Nanobody variants against a bacterial OmpR/PhoB-type domain

The target was a bacterial OmpR/PhoB-type domain-containing protein.

Target sequence: MFVRWPAQIDLRNRCKRDGVPRLLVVEAGARPPVCNDPFEDWVRAPISREDLDARVKALQNRLDDRQIPTLDSAGTLSYGPHSITISNVQTELMELLIEHFGEVVYRHELTQRLAERVQRPTRNSLDLHIMRLRRRLLPTDLVIRTAWGRGYALETEAG

Starting nanobody, numbered sequentially along the chain: EVQLVESGGGVVQPGGSLRLSCAASGFPIIAGFMYWYRQAAGIERELIASITLTGRADYVDSVKGRFTISRDNSENTMYLQMNSLRAEDTGLYYCAKRKRGASSGREISLDDFYWGQGTLVTVSS

Predicted structure:
């Protein structure tokens, strides 16, 4: 979304409220805006097509990072429109899976995480926790893929 | 684009305190782990503290009990409170964020992180 600044301040506020990515085009003589929101950037016109395309691509790359799940201290897991609450044990696993989103986390790393933070797992404890976590994720677009002989990866169904 | 800007470094006497700031832009700091590293002269950067998505902090033994990592999610800023500073704490302090799609597994390269410019901390009499 392109927004003239400051002429279209109402459009900016709607985009911010709705989480819509926007590029503020600063009018001649106007002060640049303060963009604290990672989905917002600004340019001053006139701007070359090449420079504009680079700014748009940078903003889109930040949006791709926004597609990573989030997890708070209460165990609330959020991804896109979905939000679920997970247990303390599930939170420990998910923190590491989210940090490496889309990548394999080795089995020993997950087991070590459980041993440091929760009751030490006994035989096959990790696999049982993964199974239960998969069930908890069913209403979401998130899946845990088994990387046979290595470990697990958190991914999206679309991916 | 991802940017990290450290500030708050300076010269302090042994036993003194400093608070470092890491202002982040281009990503929400709650979206992944954030790290503090330091680099003494002639030594490679070393991890000293980290903070997870849920706000849980981890520290290396040499700073545990003296340093506290925290964050302000509304300002998208991470902090390092350094108390009881010692001469061996002198160095360049960096905040870091792991790059998405970087190598997984156990070996970590400097190219796997976004870095700030660093802020210098000098502890001397």
């Amino acid at each position: 979304m392109f927004v003239r600044w400051p002429a279209q301040i109402d459009l900016r506020n709607r985009c911010k409220r709705d989480g819509v990515p926007r590029l503020l085009v600063v009018e001649a003589g106007a002060r640049p805006p303060v963009c604290n929101d990672p989905f917002e950037d600004w340019v001053r016109a006139p701007i070359s097509r090449e420079d504009l395309d680079a700014r748009v691509k940078a903003l889109q790359n930040r949006l791709d990072d926004r597609q990573i799940p989030t997890l708070d201290s209460a165990g609330t897991l959020s991804y896109g429109p979905h939000s679920i609450t997970i247990s303390n044990v599930q939170t420990e696993l998910m923190e590491l899976l989210i940090e490496h989103f889309g990548e394999v986390v080795y089995r020993h790393e997950l087991t070590q995480r459980l041993a440091e933070r929760v009751q030490r797992p006994t035989r096959n404890s990790l696999d049982l926790h993964i199974m239960r976590l998969r069930r908890r994720l069913l209403p979401t677009d998130l899946v845990i893929r088994t990387a046979w002989g290595r470990g697990y990866a958190l991914e999206t169904e679309a991916g | 684009e991802v940017q990290l800007v450290e500030s708050g470094g300076g010269v302090v006497q042994p036993g003194g305190s400093l608070r470092l700031s890491c202002a982040a832009s281009g990503f929400p700091i709650i979206a992944g782990f954030m790290y503090w590293y330091r680099q003494a002269a002639g030594i490679e950067r070393e991890l000293i503290a980290s903070i997870t998505l849920t706000g849980r902090a981890d520290y290396v033994d040499s700073v545990k009990g003296r340093f506290t990592i925290s964050r302000d999610n509304s300002e998208n800023t991470m902090y390092l409170q350094m108390n009881s500073l010692r001469a061996e704490d002198t160095g360049l302090y960096y905040c870091a964020k792991r790059k998405r799609g970087a190598s997984s597994g156990r070996e970590i390269s400097l190219d796997d992180f976004y870095w700030g410019q660093g802020t210098l901390v000098t502890v001397s009499s």

Every structure and outcome here was predicted by a model, and none was measured in an assay.

The first variant was P28G/R106Y. Binder Pro28 in CDR1 grazed target Pro38, while binder Arg106 in CDR3 had no consistent partner. Against the starting design, the pair was predicted to leave binding about unchanged. Gly28 made no lasting contact, and the new tyrosine rested against target Tyr106, apparently for little net benefit. The start remained the current lead.

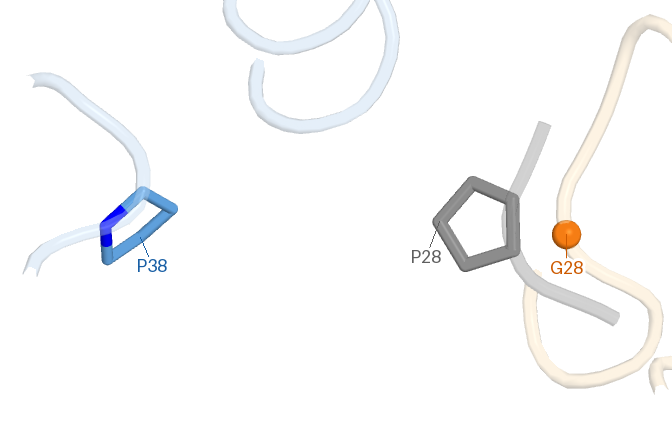
P28G near target Pro38, with the old side chain gray, the new one orange and target residues blue. Throughout, dashed lines are the polar contacts of just the one model drawn; the description keeps to bonds found in a majority of the models.

A31L/F33K altered CDR1, where Ala31 brushed target Ile68 and Ile98, and Phe33 lay against target Glu95 and Glu99, with a backbone hydrogen bond to the latter. With these swaps applied, predicted binding went down sharply. No reliable pose emerged. Lysine might seem suited to the glutamates, but it lacks the flat ring that covered them, and the larger leucine may also have interfered.

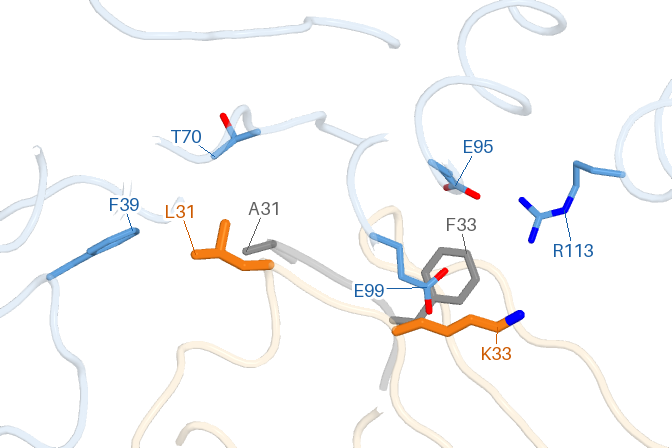
A31L/F33K with target Thr70, Glu95, Glu99 and Arg113.

F27G/R56A trimmed CDR1 Phe27, which lightly touched target Arg62, and CDR2 Arg56, which leaned on target Arg117 despite their shared charge. Computed binding after the swaps was far weaker. The nanobody could not be placed with confidence. Lost packing at position 56 or a looser CDR1 could have been responsible.

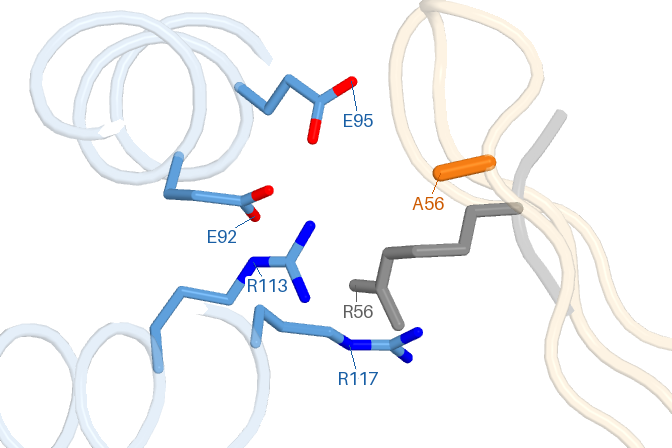
R56A with target Glu92, Glu95, Arg113 and Arg117.

L53W/R100N replaced CDR2 Leu53, which packed against target Ile98, and CDR3 Arg100, which met target Ile68 and formed a salt bridge with target Asp65. This variant's predicted engagement with the target faded greatly. Its pose was uncertain, but tryptophan may have crowded the leucine's site, and asparagine has neither arginine's reach nor its charge.

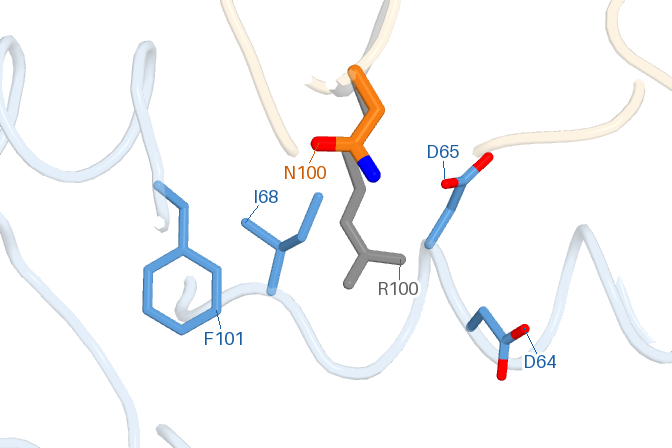
R100N overlaid on the earlier pose, with target Asp64, Asp65, Ile68 and Phe101.

R56Y was evaluated alone, replacing the CDR2 arginine beside target Arg117. This binder was predicted to bind more weakly than the current lead, and it had no dependable pose. Removing a like-charge pairing was therefore not enough to help. Arginines can stack on one another, and nearby target glutamates may have made a positive charge welcome here.

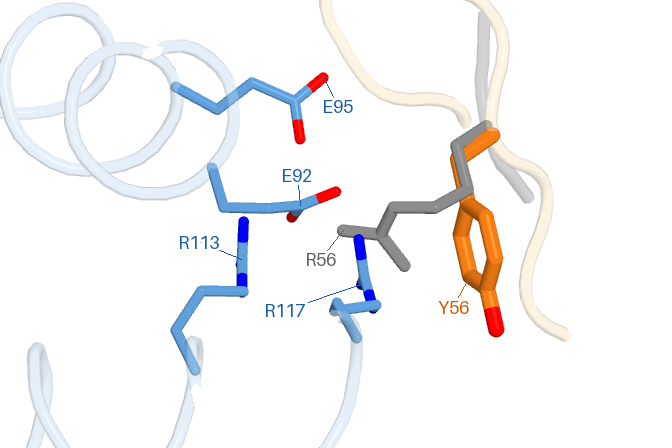
R56Y with target Glu92, Glu95, Arg113 and Arg117.

T54E changed a CDR2 threonine nestled against target Leu71, Asp72, Ser73 and Glu95, hydrogen bonding to Glu95 through both backbone and side chain. Adding this swap was expected to make binding much weaker. No convincing complex was found, probably because a longer, negative side chain fitted poorly in a snug site flanked by acids.

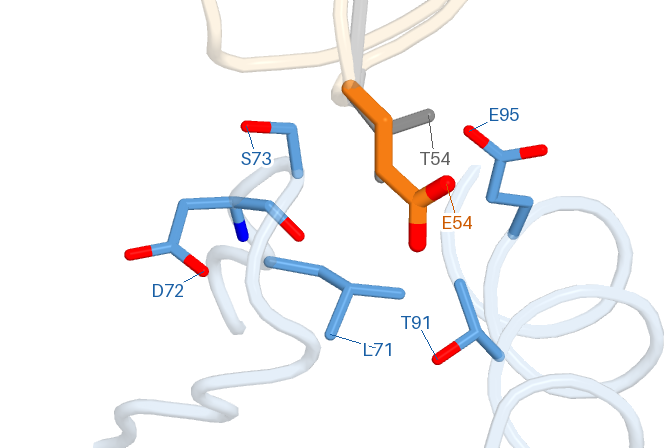
T54E overlaid on the earlier pose, with target Leu71, Asp72, Ser73 and Glu95.

A31T/G32S modestly enlarged two CDR1 residues. Ala31 had only skimmed target Ile68 and Ile98, as Gly32 had target Glu99. Against the current lead, the pair was predicted to give a better binder, and both swaps were carried forward. Thr31 packed against target Ile68, while Ser32 still only skimmed Glu99. Binder Arg98 also gained a salt bridge to target Glu99 and a hydrogen bond to its backbone. Closer packing and these indirect gains plausibly helped, though neither swap was tested alone.

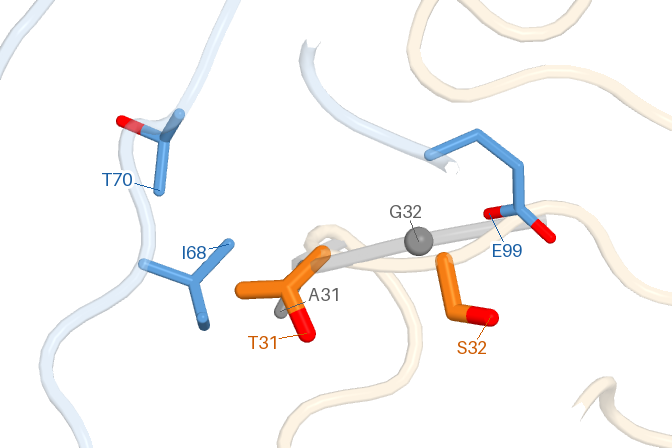
A31T/G32S with target Ile68, Thr70 and Glu99.

T52E replaced a CDR2 threonine that touched and hydrogen bonded to target Glu95. With this swap applied, predicted binding went up, and the variant became the current lead. Glu52 formed salt bridges with target Arg113 and Arg117. These apparently outweighed both the lost hydrogen bond and the cost of placing a negative charge near Glu95.

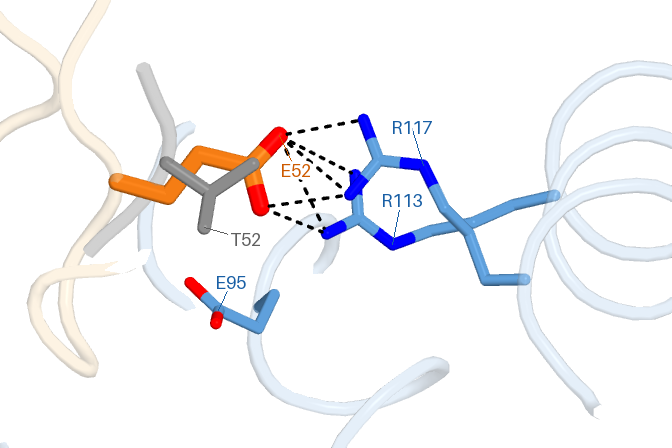
T52E with target Glu95, Arg113 and Arg117.

F33M/G105A exchanged the CDR1 ring lying over target Glu95 and Glu99, along with a CDR3 glycine that grazed target Tyr106 and Glu109. Modelled binding after the swaps was far weaker, with no trustworthy pose. Flexible methionine may have been a poor substitute for a flat ring, or alanine may have restricted the shape of CDR3.

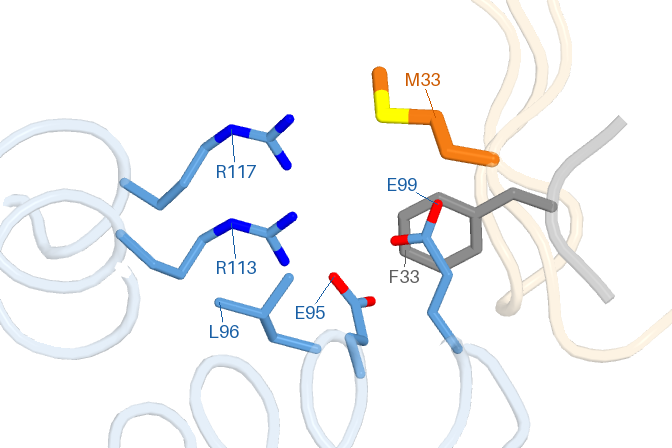
F33M with target Glu95, Leu96 and Glu99.

E52S/S104A removed the CDR2 glutamate paired with target Arg113 and Arg117, and a CDR3 serine that touched target His100 and hydrogen bonded to the backbone of target Val104. The variant's predicted engagement fell steeply. Ser52 hydrogen bonded to target Glu95, much as threonine had, and Ala104 just reached target Tyr106. Binder Thr54 lost target Ser73, and binder Arg98 lost target His100. Gains elsewhere, including a salt bridge from Arg98 to target Glu109, did not compensate. The missing Glu52 salt bridges were a likely cause, although the second swap could have contributed.

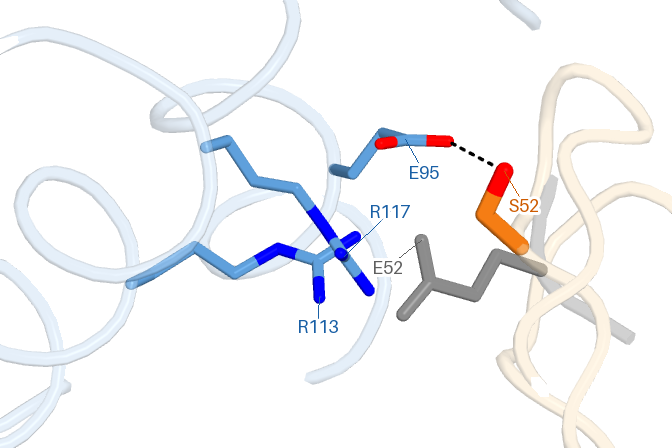
E52S with target Glu95, Arg113 and Arg117.

I30N/S104G was evaluated next. CDR1 Ile30 had rested on target Thr70, and CDR3 Ser104 had contacted target His100 and Val104. This binder was predicted to bind more strongly than the current lead and took its place. Asn30 scarcely met Thr70 and Gly104 had no stable partner, so local contacts did not explain the gain. Elsewhere, binder Val2 reached target Asp64, binder Lys99 packed against target Gln60, and the backbone of binder Arg100 hydrogen bonded to that glutamine. Glycine may have let CDR3 resettle, but its effect could not be separated from that of Asn30.

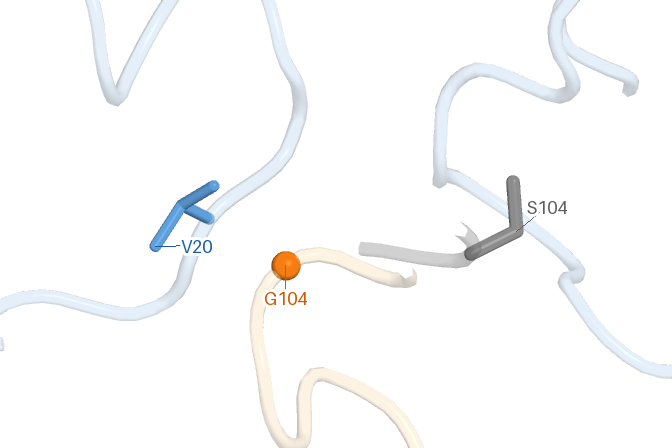
S104G with target Val20, the earlier binder overlaid on the new pose.

N30Y/T31F put aromatic rings in CDR1, where Asn30 brushed target Thr70 and Thr31 sat against target Ile68. Adding the pair was expected to weaken binding greatly. The pose was unresolved, and one or both rings may have been too bulky for this stretch of the target.

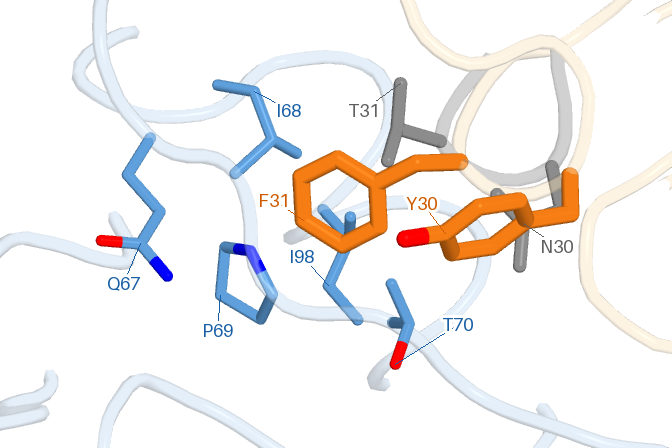
N30Y/T31F overlaid on the earlier pose, with target Ile68, Pro69 and Thr70.

F33N/G101T changed CDR1 Phe33, by now covering target Glu95, Leu96 and Glu99, and CDR3 Gly101, whose backbone hydrogen bonded to target Glu103. Against the current lead, the swaps were predicted to leave a far poorer binder. No reliable placement was found. Asparagine probably gave up the ring's broad packing, while branched threonine may have distorted the CDR3 backbone.

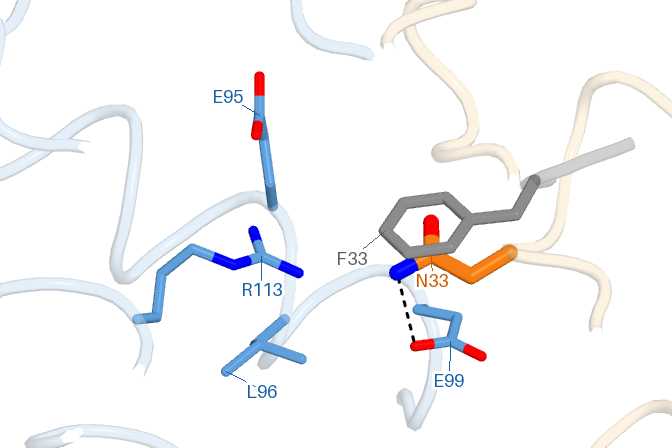
F33N with target Glu95, Leu96, Glu99 and Arg113.

T31F/R56W replaced CDR1 Thr31, against target Ile68, and CDR2 Arg56, which now formed a salt bridge with target Glu92 as well as leaning on target Arg117. With both applied, predicted binding dropped a long way. Without a credible pose the cause was uncertain, though crowding at position 31 and loss of the arginine's contacts both fitted earlier results.

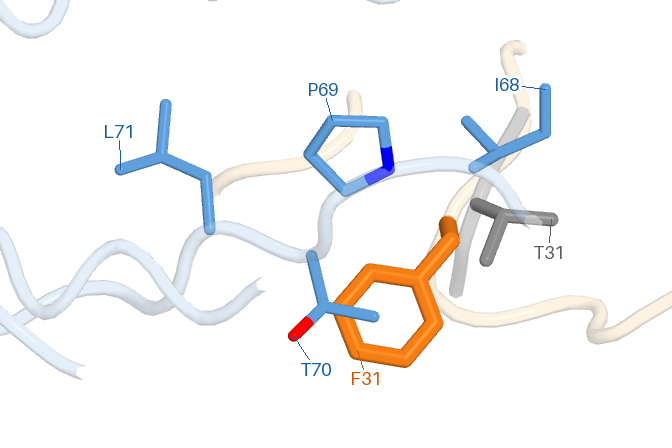
T31F overlaid on the earlier pose, with target Ile68, Pro69, Thr70 and Leu71.

T54H/R56L altered CDR2 at Thr54, held between target Glu95 and the Leu71 to Ser73 segment, and at Arg56, beside target Glu92 and Arg117. Computed binding after these swaps was much weaker, and the model settled on no clear pose. Histidine may have overfilled the threonine's site, and leucine could not supply the salt bridge.

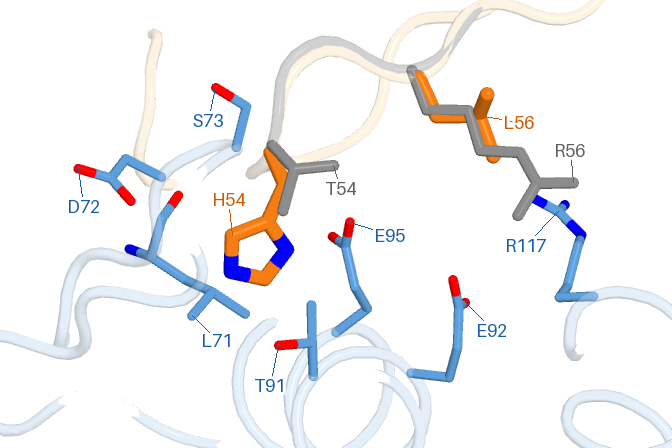
T54H/R56L overlaid on the earlier pose, with target Asp72, Glu92, Glu95 and Arg117.

The best design overall was the I30N/S104G variant, carrying I30N/A31T/G32S/T52E/S104G in all. It was predicted to bind far better than the start, with a confidently modelled interface.

Final sequence: EVQLVESGGGVVQPGGSLRLSCAASGFPINTSFMYWYRQAAGIERELIASIELTGRADYVDSVKGRFTISRDNSENTMYLQMNSLRAEDTGLYYCAKRKRGASGGREISLDDFYWGQGTLVTVSS

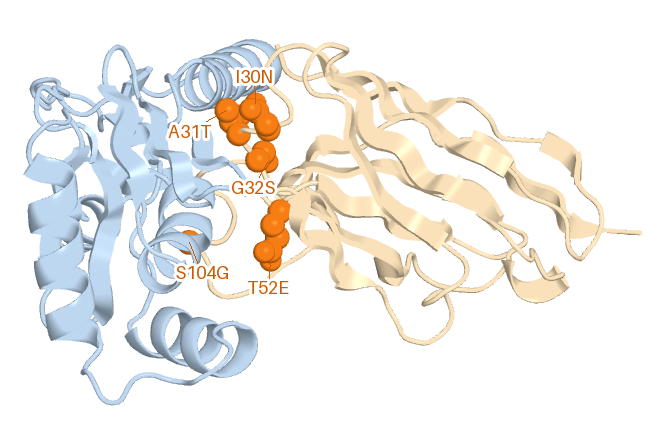
The final complex, with the target pale blue, the binder pale orange and side chains that differ from the start as orange spheres.

The predictions favored a binder centred on the target helix bearing Glu95. Binder Phe33 supplied a ring over target Glu95, Leu96 and Glu99, binder Leu53 an aliphatic contact with target Ile98, and binder Thr54 a small hydroxyl side chain for Glu95. Acids at binder positions 52 and 58 suited target Arg117, with Glu52 also reaching Arg113, while binder Arg56 paired with target Glu92. In CDR3, Arg98 and the Gly101 backbone held target Glu103, and Arg100 reached target Glu99. Compact Thr31 against target Ile68 and flexible Gly104 were also favored, each as part of a pair of swaps.

The predictions argued most directly against glutamate at binder position 54 and tyrosine at 56. Paired swaps, where blame was less certain, also counselled against bulk at positions 30, 31, 53 and 54, giving up Phe33, Glu52, Arg56 or Arg100, and enlarging Gly101 or Gly105. A nearby like charge was not in itself a reason to change a residue, since binder Glu52 and Arg56 each had one and were still preferred.